# Antibody mutations against an acylphosphatase

The target was acylphosphatase from an Acidobacteriota bacterium: MTLARRYIVRGTVQGVGYRFFTCTCADALGIRGWVKNLPDGTVEVHAEGDEEQLKEFEFDLSRGARYARVSGVDSREVETGSHPDFKIRR

The starting antibody Fv, numbered sequentially along each chain, was: VH: QVQLVQSGAEVKKPGASVKVSCKASGYTFTSHLINWVRQAPRQGLEWMGMINPSEGNTRYAQKFKDRVTMTRDTSTSTVYMELSSLRSEDTAVYYCARLSYDKGRYYLGYWGQGTLVTVSS VL: DIVMTQTPLSLSVTPGQPASISCRSSESLELNFESIFAYWYLHKPGQPPQLLIYLASNRFSGVPDRFSGSGSGTDFTLKISRVEAEDVGVYYCMQLVGMPYTFGGGTKVEIK

Co-folded model of the target and the binder:
């Protein structure tokens, strides 16, 4: 069953390759959606997949990337959209 | 135990199409992507694309995108790779492989036995 | 595309002696503290590729401890501490950072 979740990622997460890391992980898991920087320095992620794929994805979001330091991840369930792939958005 | 079993060898003429099957067992079929990799004689390994069996969405290497189609049948836990407009350089062993993940650990660890496709005039 | 360059193209090794294979990627494969998306395979004729090392340095299930992987960024090494007859074949490095996923050109290992 396809679920959709919205994440707000806090920490040192902008300008450090975090969105590229997020895309690599999403592609490898078959996650669809998008990732974007927010004006407040956080990163917003929309992700669609089955529960097991999303579990693995959430683990990746929390670990951070080579130059990113994640201090927290907020999540909520949202409605599914029609996302054909996983993209970086403005 | 994860297992991928592929269809048997095929001989085709140039211009034809081939459809190779890969039947998965031992895991939740829809939870892992299936990748296709080939090896032509005396050549290296070449990634062709992948399918997410959950919704059937695909990503293809640019080299193949106009000639390859990957599909799946969730009722039989089977993925298919079809390559059209075959040329002699498409002679290769074709492998399916499962992209596995476990707590950030990603790998192509489980492979089908391979399917030899020979394209000859 | 990420280019994976292996050296040497072939090795001829006396049984029981060490072997070392190098792989260089055109882009960094290091994406987080613990995830370096580099992989090593052994491919023998008539068999599918066998995963040896995942995420640069982790031995896959059932792989003997004579195999070890190391490296970071763009430079990766596979070492075999004592080459055995069953280790003969072509070794490939591979990346899972960006599509298309790409393999190195291969290193043929033979026993002399």
């Amino acid at each position: 069953m396809t679920l959709a979740r919205r994440y707000i990622v806090r920490g040192t997460v902008q300008g450090v390759g975090y969105r590229f890391f997020t895309c690599t992980c999403a592609d490898a898991l078959g996650i669809r959606g998008w990732v974007k920087n927010l004006p407040d320095g956080t990163v917003e992620v929309h992700a669609e997949g089955d529960e097991e794929q999303l579990k693995e994805f959430e683990f990746d979001l929390s670990r951070g990337a080579r130059y990113a330091r994640v201090s927290g991840v907020d999540s909520r369930e949202v409605e599914t959209g029609s996302h054909p792939d996983f993209k970086i958005r403005r | 135990q994860v297992q991928l079993v592929q269809s048997g060898a095929e001989v085709k003429k140039p211009g034809a199409s081939v459809k190779v099957s890969c039947k998965a067992s031992g895991y939740t079929f829809t939870s892992h992507l299936i990748n296709w990799v080939r090896q032509a004689p005396r050549q290296g390994l070449e990634w062709m694309g992948m399918i997410n069996p959950s919704e059937g969405n695909t990503r293809y290497a640019q080299k193949f995108k106009d000639r390859v189609t990957m599909t799946r049948d969730t009722s039989t836990s089977t993925v298919y790779m079809e390559l059209s407009s075959l040329r002699s350089e498409d002679t290769a062993v074709y492998y399916c492989a499962r992209l596995s993940y476990d707590k950030g650990r990603y790998y192509l660890g489980y492979w089908g036995q391979g399917t030899l496709v020979t394209v000859s005039s | 595309d990420i280019v994976m360059t292996q050296t040497p193209l072939s090795l001829s090794v006396t049984p029981g002696q060490p072997a070392s294979i190098s792989c260089r990627s055109s882009e960094s494969l290091e994406l987080n503290f613990e995830s370096i998306f580099a992989y090593w395979y052994l491919h023998k004729p008539g068999q599918p590729p066998q995963l040896l090392i995942y995420l640069a340095s982790n031995r896959f299930s059932g792989v003997p401890d004579r195999f070890s992987g190391s490296g970071s960024g763009t430079d990766f090494t596979l070492k075999i501490s004592r080459v055995e007859a069953e280790d003969v074949g072509v070794y490939y490095c591979m990346q899972l950072v960006g599509m298309p996923y790409t393999f190195g050109g291969g290193t043929k290992v033979e026993i002399k």

All structures and outcomes here were predicted by computer, and none was measured.

## VH Y101→F + VH D102→L

In CDR-H3, Y101 lay against target L29 and E56, and D102 sat near the like-charged E56. These mutations removed a hydroxyl and a charge.

The mutant ranked far worse than the starting design, the first reference, and had no reliable pose. Any relief of repulsion was apparently outweighed, though either mutation could have been responsible.

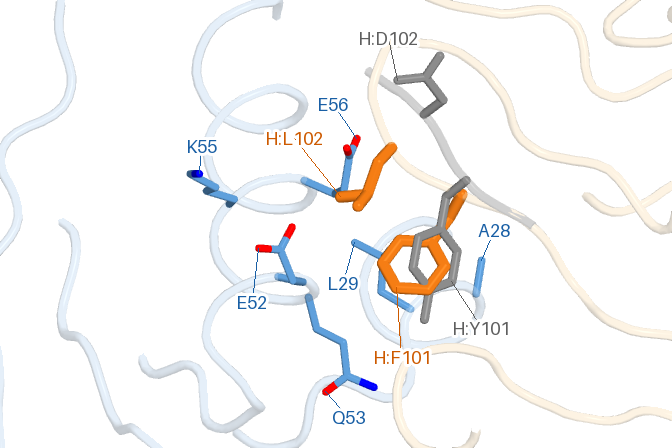
VH Y101→F + VH D102→L overlaid on the reference pose near target L29 and E56, with old side chains gray, new ones orange and target residues blue. Each close-up shows one of several predicted models, with close polar atoms joined by dashes; some don't hold up in repeat predictions, and the text doesn't count them.

## VH E55→Q + VH K103→H

E55 in CDR-H2 made a hydrogen bond to target T2 and a salt bridge to R32. K103 in CDR-H3 touched target F59, and its backbone bonded to E56.

Computed binding went down sharply, leaving no trustworthy pose. Neutral glutamine cannot form a salt bridge, which may explain part of the drop.

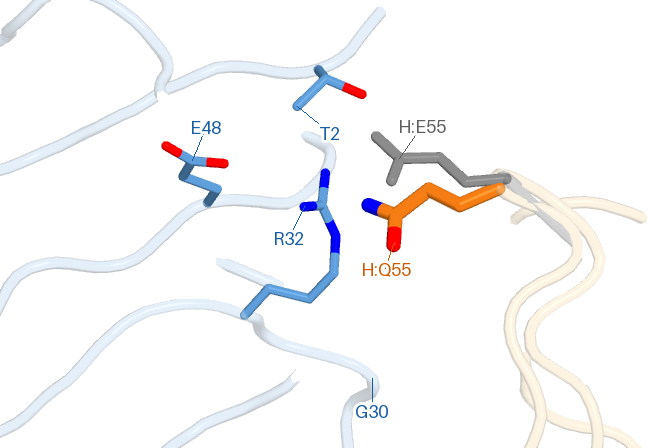
VH E55→Q overlaid on the reference pose near target T2 and R32.

## VL F33→P

Proline replaced a CDR-L1 phenylalanine that rested on target R69.

The modelled interaction got much weaker, and the antibody could not be placed confidently. Proline restricts the backbone, which the loop perhaps tolerated poorly in this background.

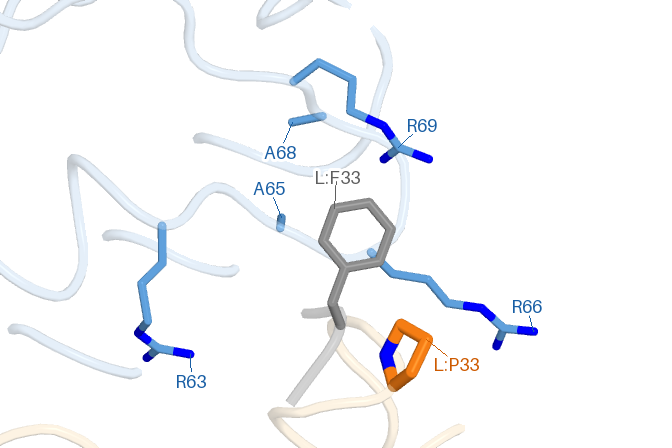
VL F33→P overlaid on the reference pose near target R66 and R69.

## VH L33→Y

Tyrosine replaced the CDR-H1 leucine nestled against target L29 and G30.

This ranked far worse, with no dependable pose. The ring was probably too bulky so close to the target's backbone.

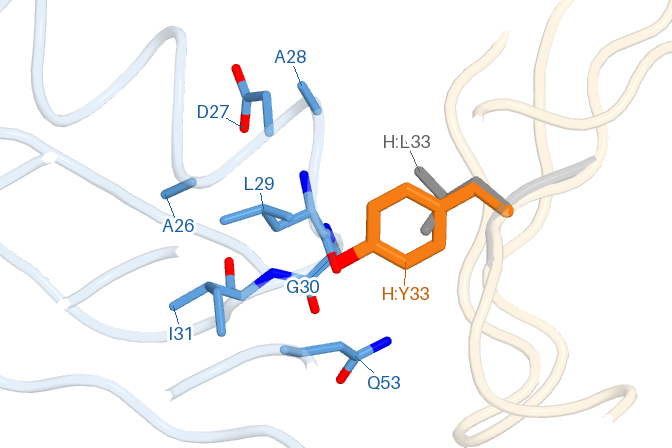
VH L33→Y overlaid on the reference pose near target L29 and G30.

## VH Y101→W + VL E34→D

VH Y101, against target L29 and E56, received a larger ring. VL E34 in CDR-L1, which only grazed target R63, was shortened.

Computed binding fell steeply, and no clear pose emerged. Tryptophan may have fitted poorly, but its effect was not isolated.

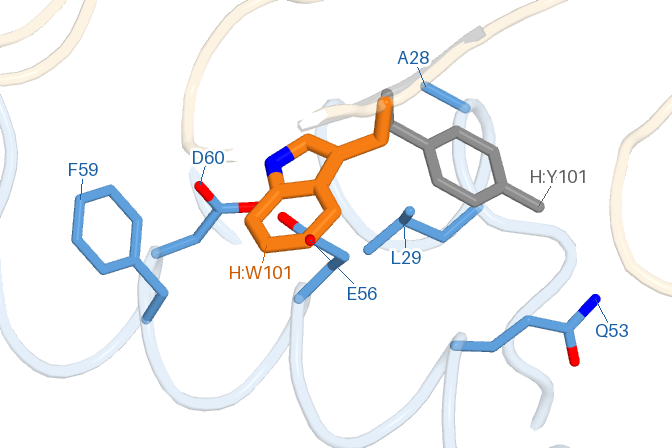
VH Y101→W overlaid on the reference pose near target L29 and E56.

## VH N52→S

N52 in CDR-H2 hydrogen-bonded to the backbone of target G30.

With serine there, the mutant ranked far worse and its placement was uncertain. Serine was probably too short to keep that bond.

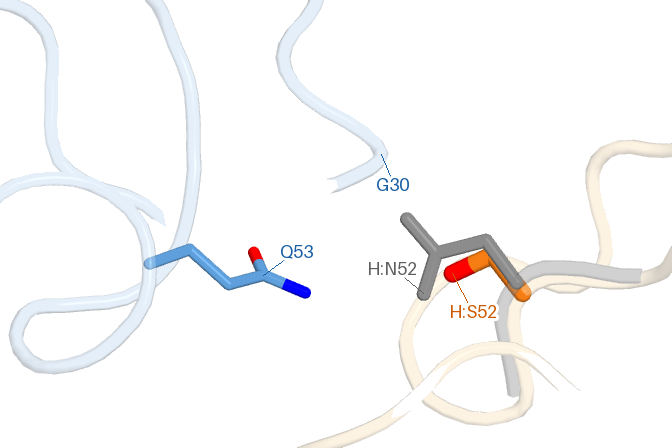
VH N52→S overlaid on the reference pose near target G30 and Q53.

## VH Y101→F + VL F33→P + VL V97→M

VH Y101 touched target L29 and E56, and VL F33 touched target R69. V97 in CDR-L3 met target F20, with a backbone hydrogen bond to T24.

The modelled interaction weakened greatly, without a reliable pose. The first two mutations had already appeared in poorly ranked mutants, so little could be learned about methionine.

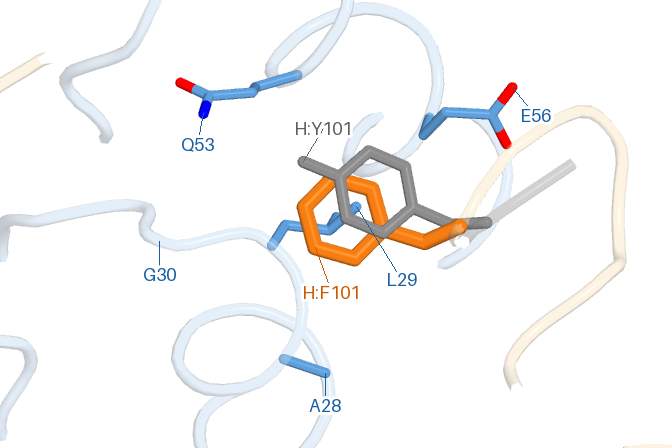
VH Y101→F overlaid on the reference pose near target L29 and E56.

## VH K103→N + VL N32→K

VH K103 lay along target F59 and bonded to E56 through its backbone. N32 in CDR-L1 sat against target F21 and A65.

The pair ranked far worse and gave no convincing pose. Asparagine may have lacked the reach for F59, or lysine may have crowded CDR-L1.

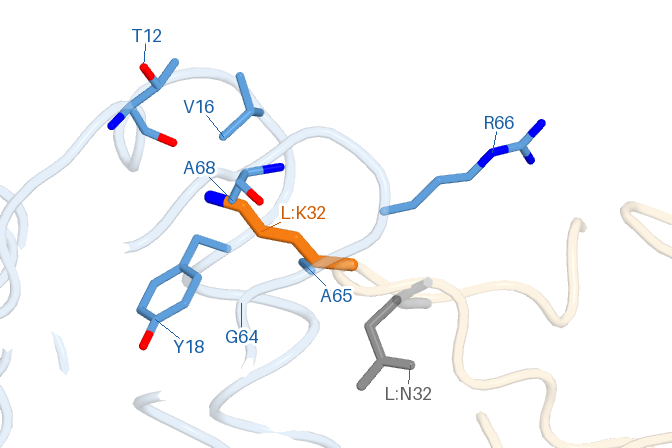
VL N32→K overlaid on the reference pose near target A65 and R66.

## VH Y106→M + VL Y101→R

VH Y106 in CDR-H3 contacted target A28, L29 and D60, hydrogen-bonding to the last. VL Y101 in CDR-L3 only brushed target A28.

Computed binding went up, and this became the reference. Methionine kept only the A28 contact, while arginine grazed target D27 and A28. Elsewhere, VH S54 gained a hydrogen bond to target D50, VH N57 reached target R32, and VH Y101 reached A28. Those adjustments, or positive charge near D27, may have helped.

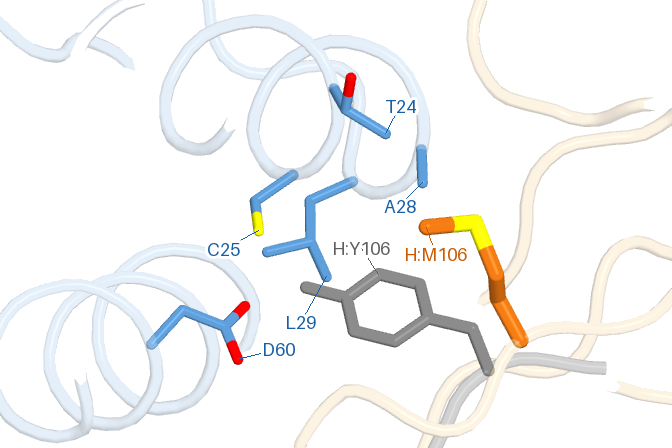
VH Y106→M beside target A28, L29 and D60.

## VH N57→L + VL L31→T + VL F33→N

N57 in CDR-H2 touched target R32. In CDR-L1, L31 covered target F21 and T24 and shared a backbone hydrogen bond with R66, which VL F33 also touched.

The mutant ranked far worse than the new reference, with no secure pose. Making two hydrophobic CDR-L1 residues polar plausibly cost packing.

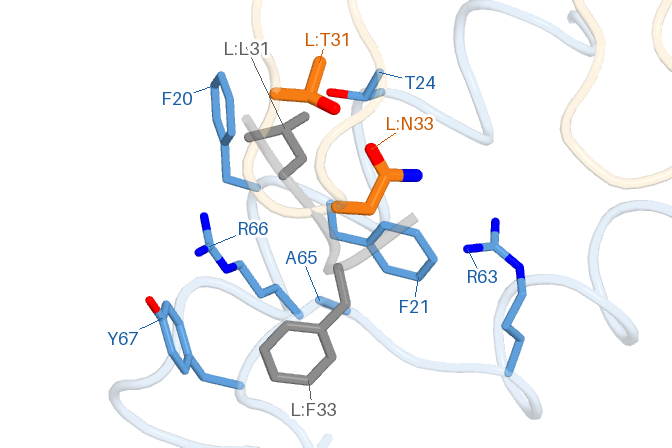
VL L31→T + VL F33→N beside target F21, T24 and R66.

## VH E55→D

VH E55 touched and hydrogen-bonded to target T2 while pairing with R32. Aspartate offered the same charge on a shorter side chain.

The modelled interaction got weaker. The salt bridge survived but the T2 contacts disappeared, suggesting that reach mattered here.

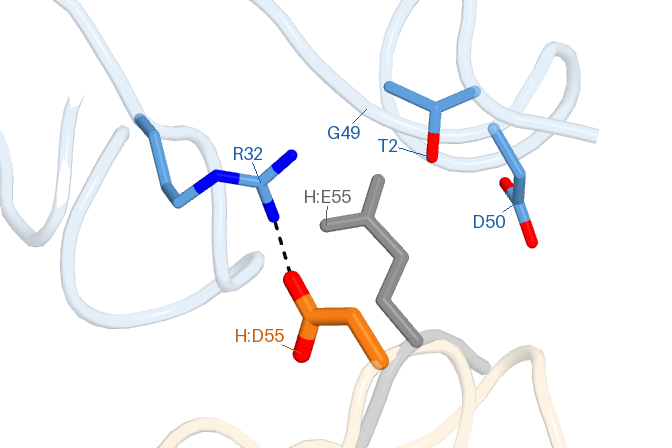
VH E55→D beside target T2 and R32.

## VH R59→Y + VH Y101→L + VL E30→Y

R59 in CDR-H2 and E30 in CDR-L1 formed salt bridges with target D27 and R66, respectively. VH Y101 contacted target A28, L29 and E56 and hydrogen-bonded to D60.

Computed binding dropped far below the reference, and the pose was unresolved. Removing complementary charges and an aromatic ring together probably cost too much.

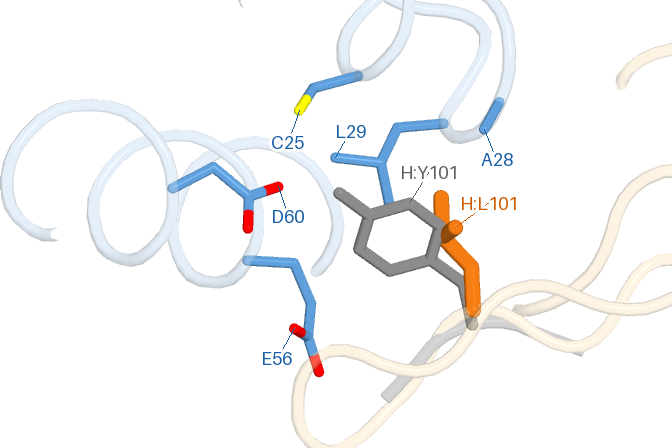
VH Y101→L overlaid on the reference pose near target L29, E56 and D60.

## VL M99→K

Lysine replaced the CDR-L3 methionine resting against target D27.

The mutant ranked far worse. Lysine kept the contact and added a salt bridge to D27, while VL E30 lost its packing against target R66. These contacts do not readily explain so large a drop.

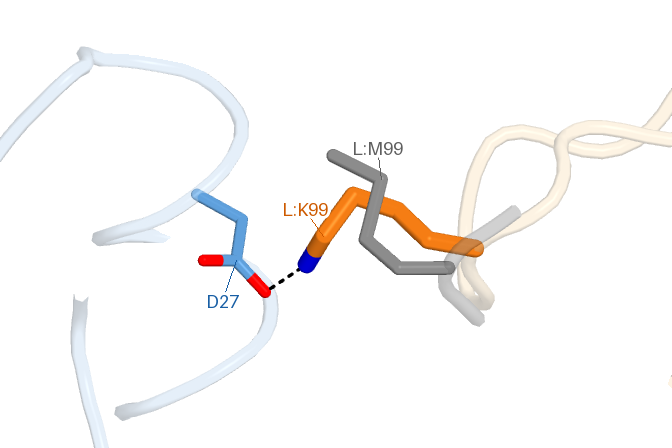
VL M99→K beside target D27.

## VH M106→Y + VL F33→P + VL M99→K

VH M106, touching target A28, reverted to tyrosine. VL F33 had been lying against target R66, and VL M99 against target D27.

The modelled interaction got stronger, making this the reference. Tyrosine contacted target A28, L29 and E56 and regained its D60 hydrogen bond. Proline stayed against R66, and lysine formed a salt bridge with D27. VH T28 and S31 gained contacts around target D50 and E52, although losses included the salt bridge from VH R59 to D27.

Both VL mutations had ranked far worse alone, so their effects apparently depended on the surrounding sequence. The restored tyrosine may have helped accommodate them.

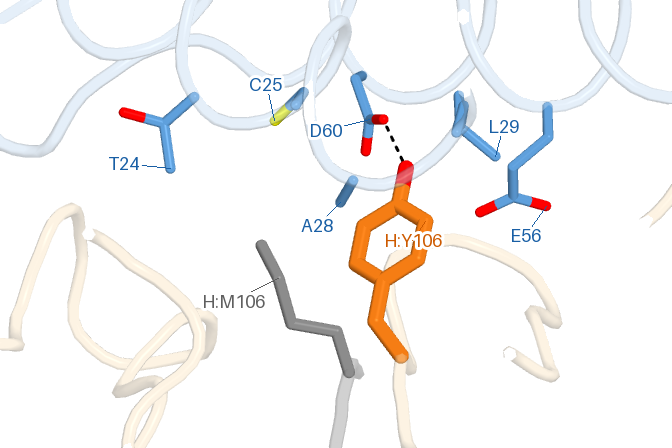
VH M106→Y beside target A28, L29, E56 and D60.

## VH L99→I + VL F37→M + VL V97→T

L99 in CDR-H3, F37 in CDR-L1 and V97 in CDR-L3 touched target A28, T24 and F20, respectively.

Computed binding was essentially unchanged, and the reference stayed. Isoleucine only skimmed A28, methionine made no steady contact, and threonine still met F20. These positions seemed to allow some variation.

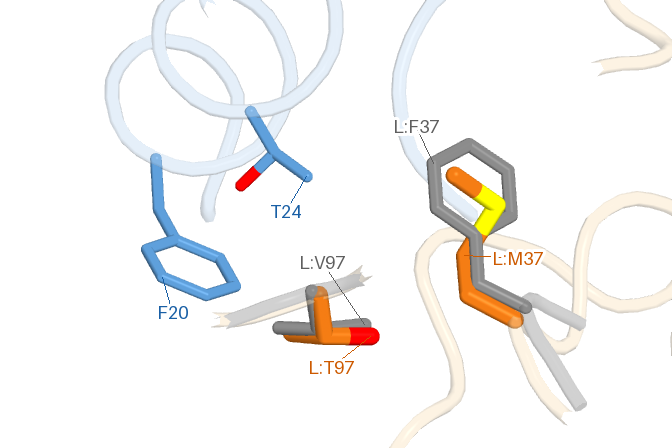
VL V97→T + VL F37→M beside target F20 and T24.

## VH L33→G + VH K103→R + VL S35→D

VH L33 touched target L29 and G30, and VH K103 engaged target E56 and F59. S35 in CDR-L1 hydrogen-bonded to target R63.

The mutant ranked about level and was not carried forward. Glycine barely reached target Q53, arginine preserved lysine's contacts, and aspartate formed a salt bridge with R63. VH gained contacts nearby, but VL L31 lost its backbone bond to target R66. Gains and losses may have cancelled.

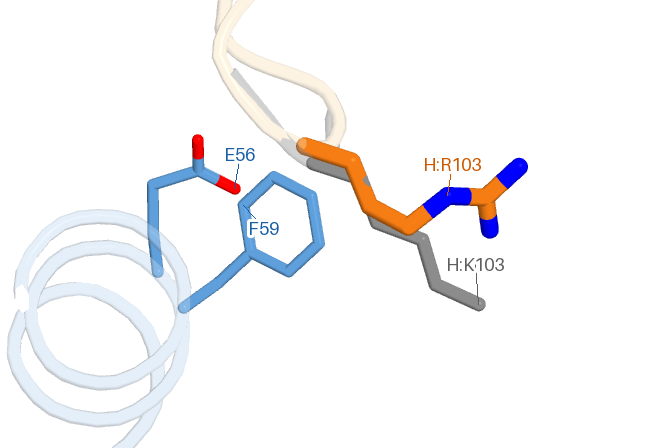
VH K103→R beside target E56 and F59.

## VH S31→Y + VH L33→W + VH E55→K

S31 in CDR-H1 hydrogen-bonded to target D50 and Q53 and touched E52. VH L33 met target L29 and G30, while VH E55 engaged target T2 and R32.

The modelled interaction became far weaker, with no credible pose. Two large rings could have crowded CDR-H1, and lysine may have repelled R32.

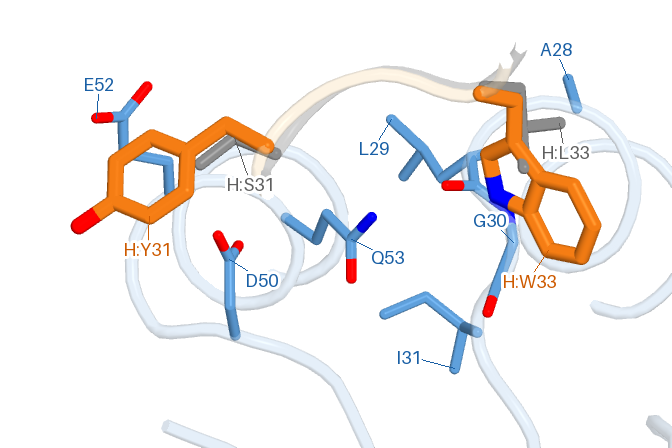
VH L33→W + VH S31→Y overlaid on the reference pose near target L29, G30 and D50.

## VH L33→V

The leucine against target L29 and G30 became valine, one carbon smaller.

This mutant ranked better and became the reference. Valine kept the L29 contact, while VH N52 settled against G30 and VH N57 bonded to its backbone. VH R59 recovered its salt bridge to target D27, though VH T28 lost its bond to target E52. Valine probably let CDR-H2 approach while retaining packing that glycine could not supply.

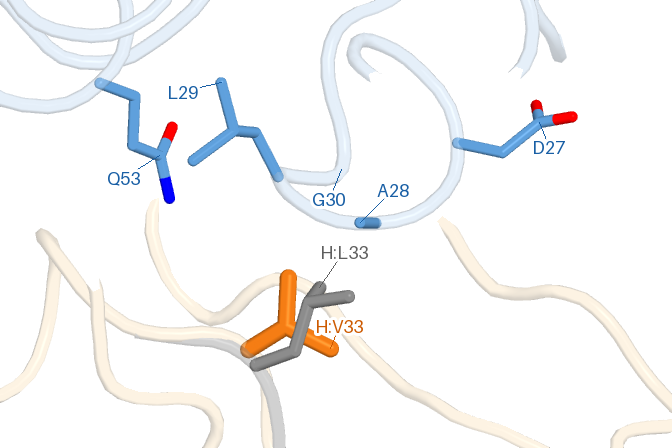
VH L33→V beside target D27, L29 and G30.

## VH L33→V + VL F33→P + VL M99→K + VL Y101→R

With these mutations relative to the start, the last reference was the best design overall and ranked far better than the starting Fv. Its predicted interface was confident.

Its sequence was: VH: QVQLVQSGAEVKKPGASVKVSCKASGYTFTSHVINWVRQAPRQGLEWMGMINPSEGNTRYAQKFKDRVTMTRDTSTSTVYMELSSLRSEDTAVYYCARLSYDKGRYYLGYWGQGTLVTVSS VL: DIVMTQTPLSLSVTPGQPASISCRSSESLELNPESIFAYWYLHKPGQPPQLLIYLASNRFSGVPDRFSGSGSGTDFTLKISRVEAEDVGVYYCMQLVGKPRTFGGGTKVEIK

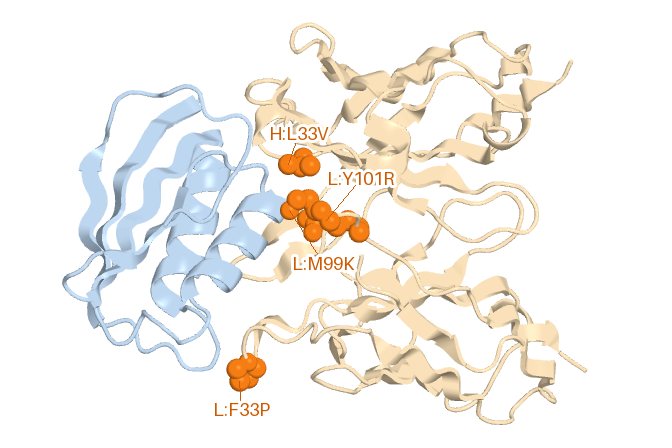
The final complex, with the target pale blue, the antibody pale orange and side chains that differ from the start as orange spheres.

## What the predictions favored

At the center, the predictions favored tyrosines at VH 101 and 106 against target L29 and E56, with VH Y106 also hydrogen-bonding to target D60. Every mutant replacing VH Y101 ranked far worse, though none changed it alone, whereas methionine was tolerated at VH 106 in one combination. A long, basic side chain suited VH 103 beside target F59, and compact, hydrophobic valine suited VH 33.

In CDR-H2, they favored polar side chains with enough reach: VH N52 for the backbone of target G30, and VH E55 for target T2 and R32. The best design placed positive charge near target D27 through VH R59, VL K99 and VL R101. It also kept hydrophobic VL L31 against target F20, F21 and T24, and acidic VL E30 paired with target R66.

The predictions argued against aromatic bulk at VH 33, shorter side chains at VH 52 or 55, and combinations that stripped away complementary charges or CDR-L1 packing. VL P33 and K99 were favored only together and alongside VH Y106, and an added salt bridge alone did not ensure stronger computed binding.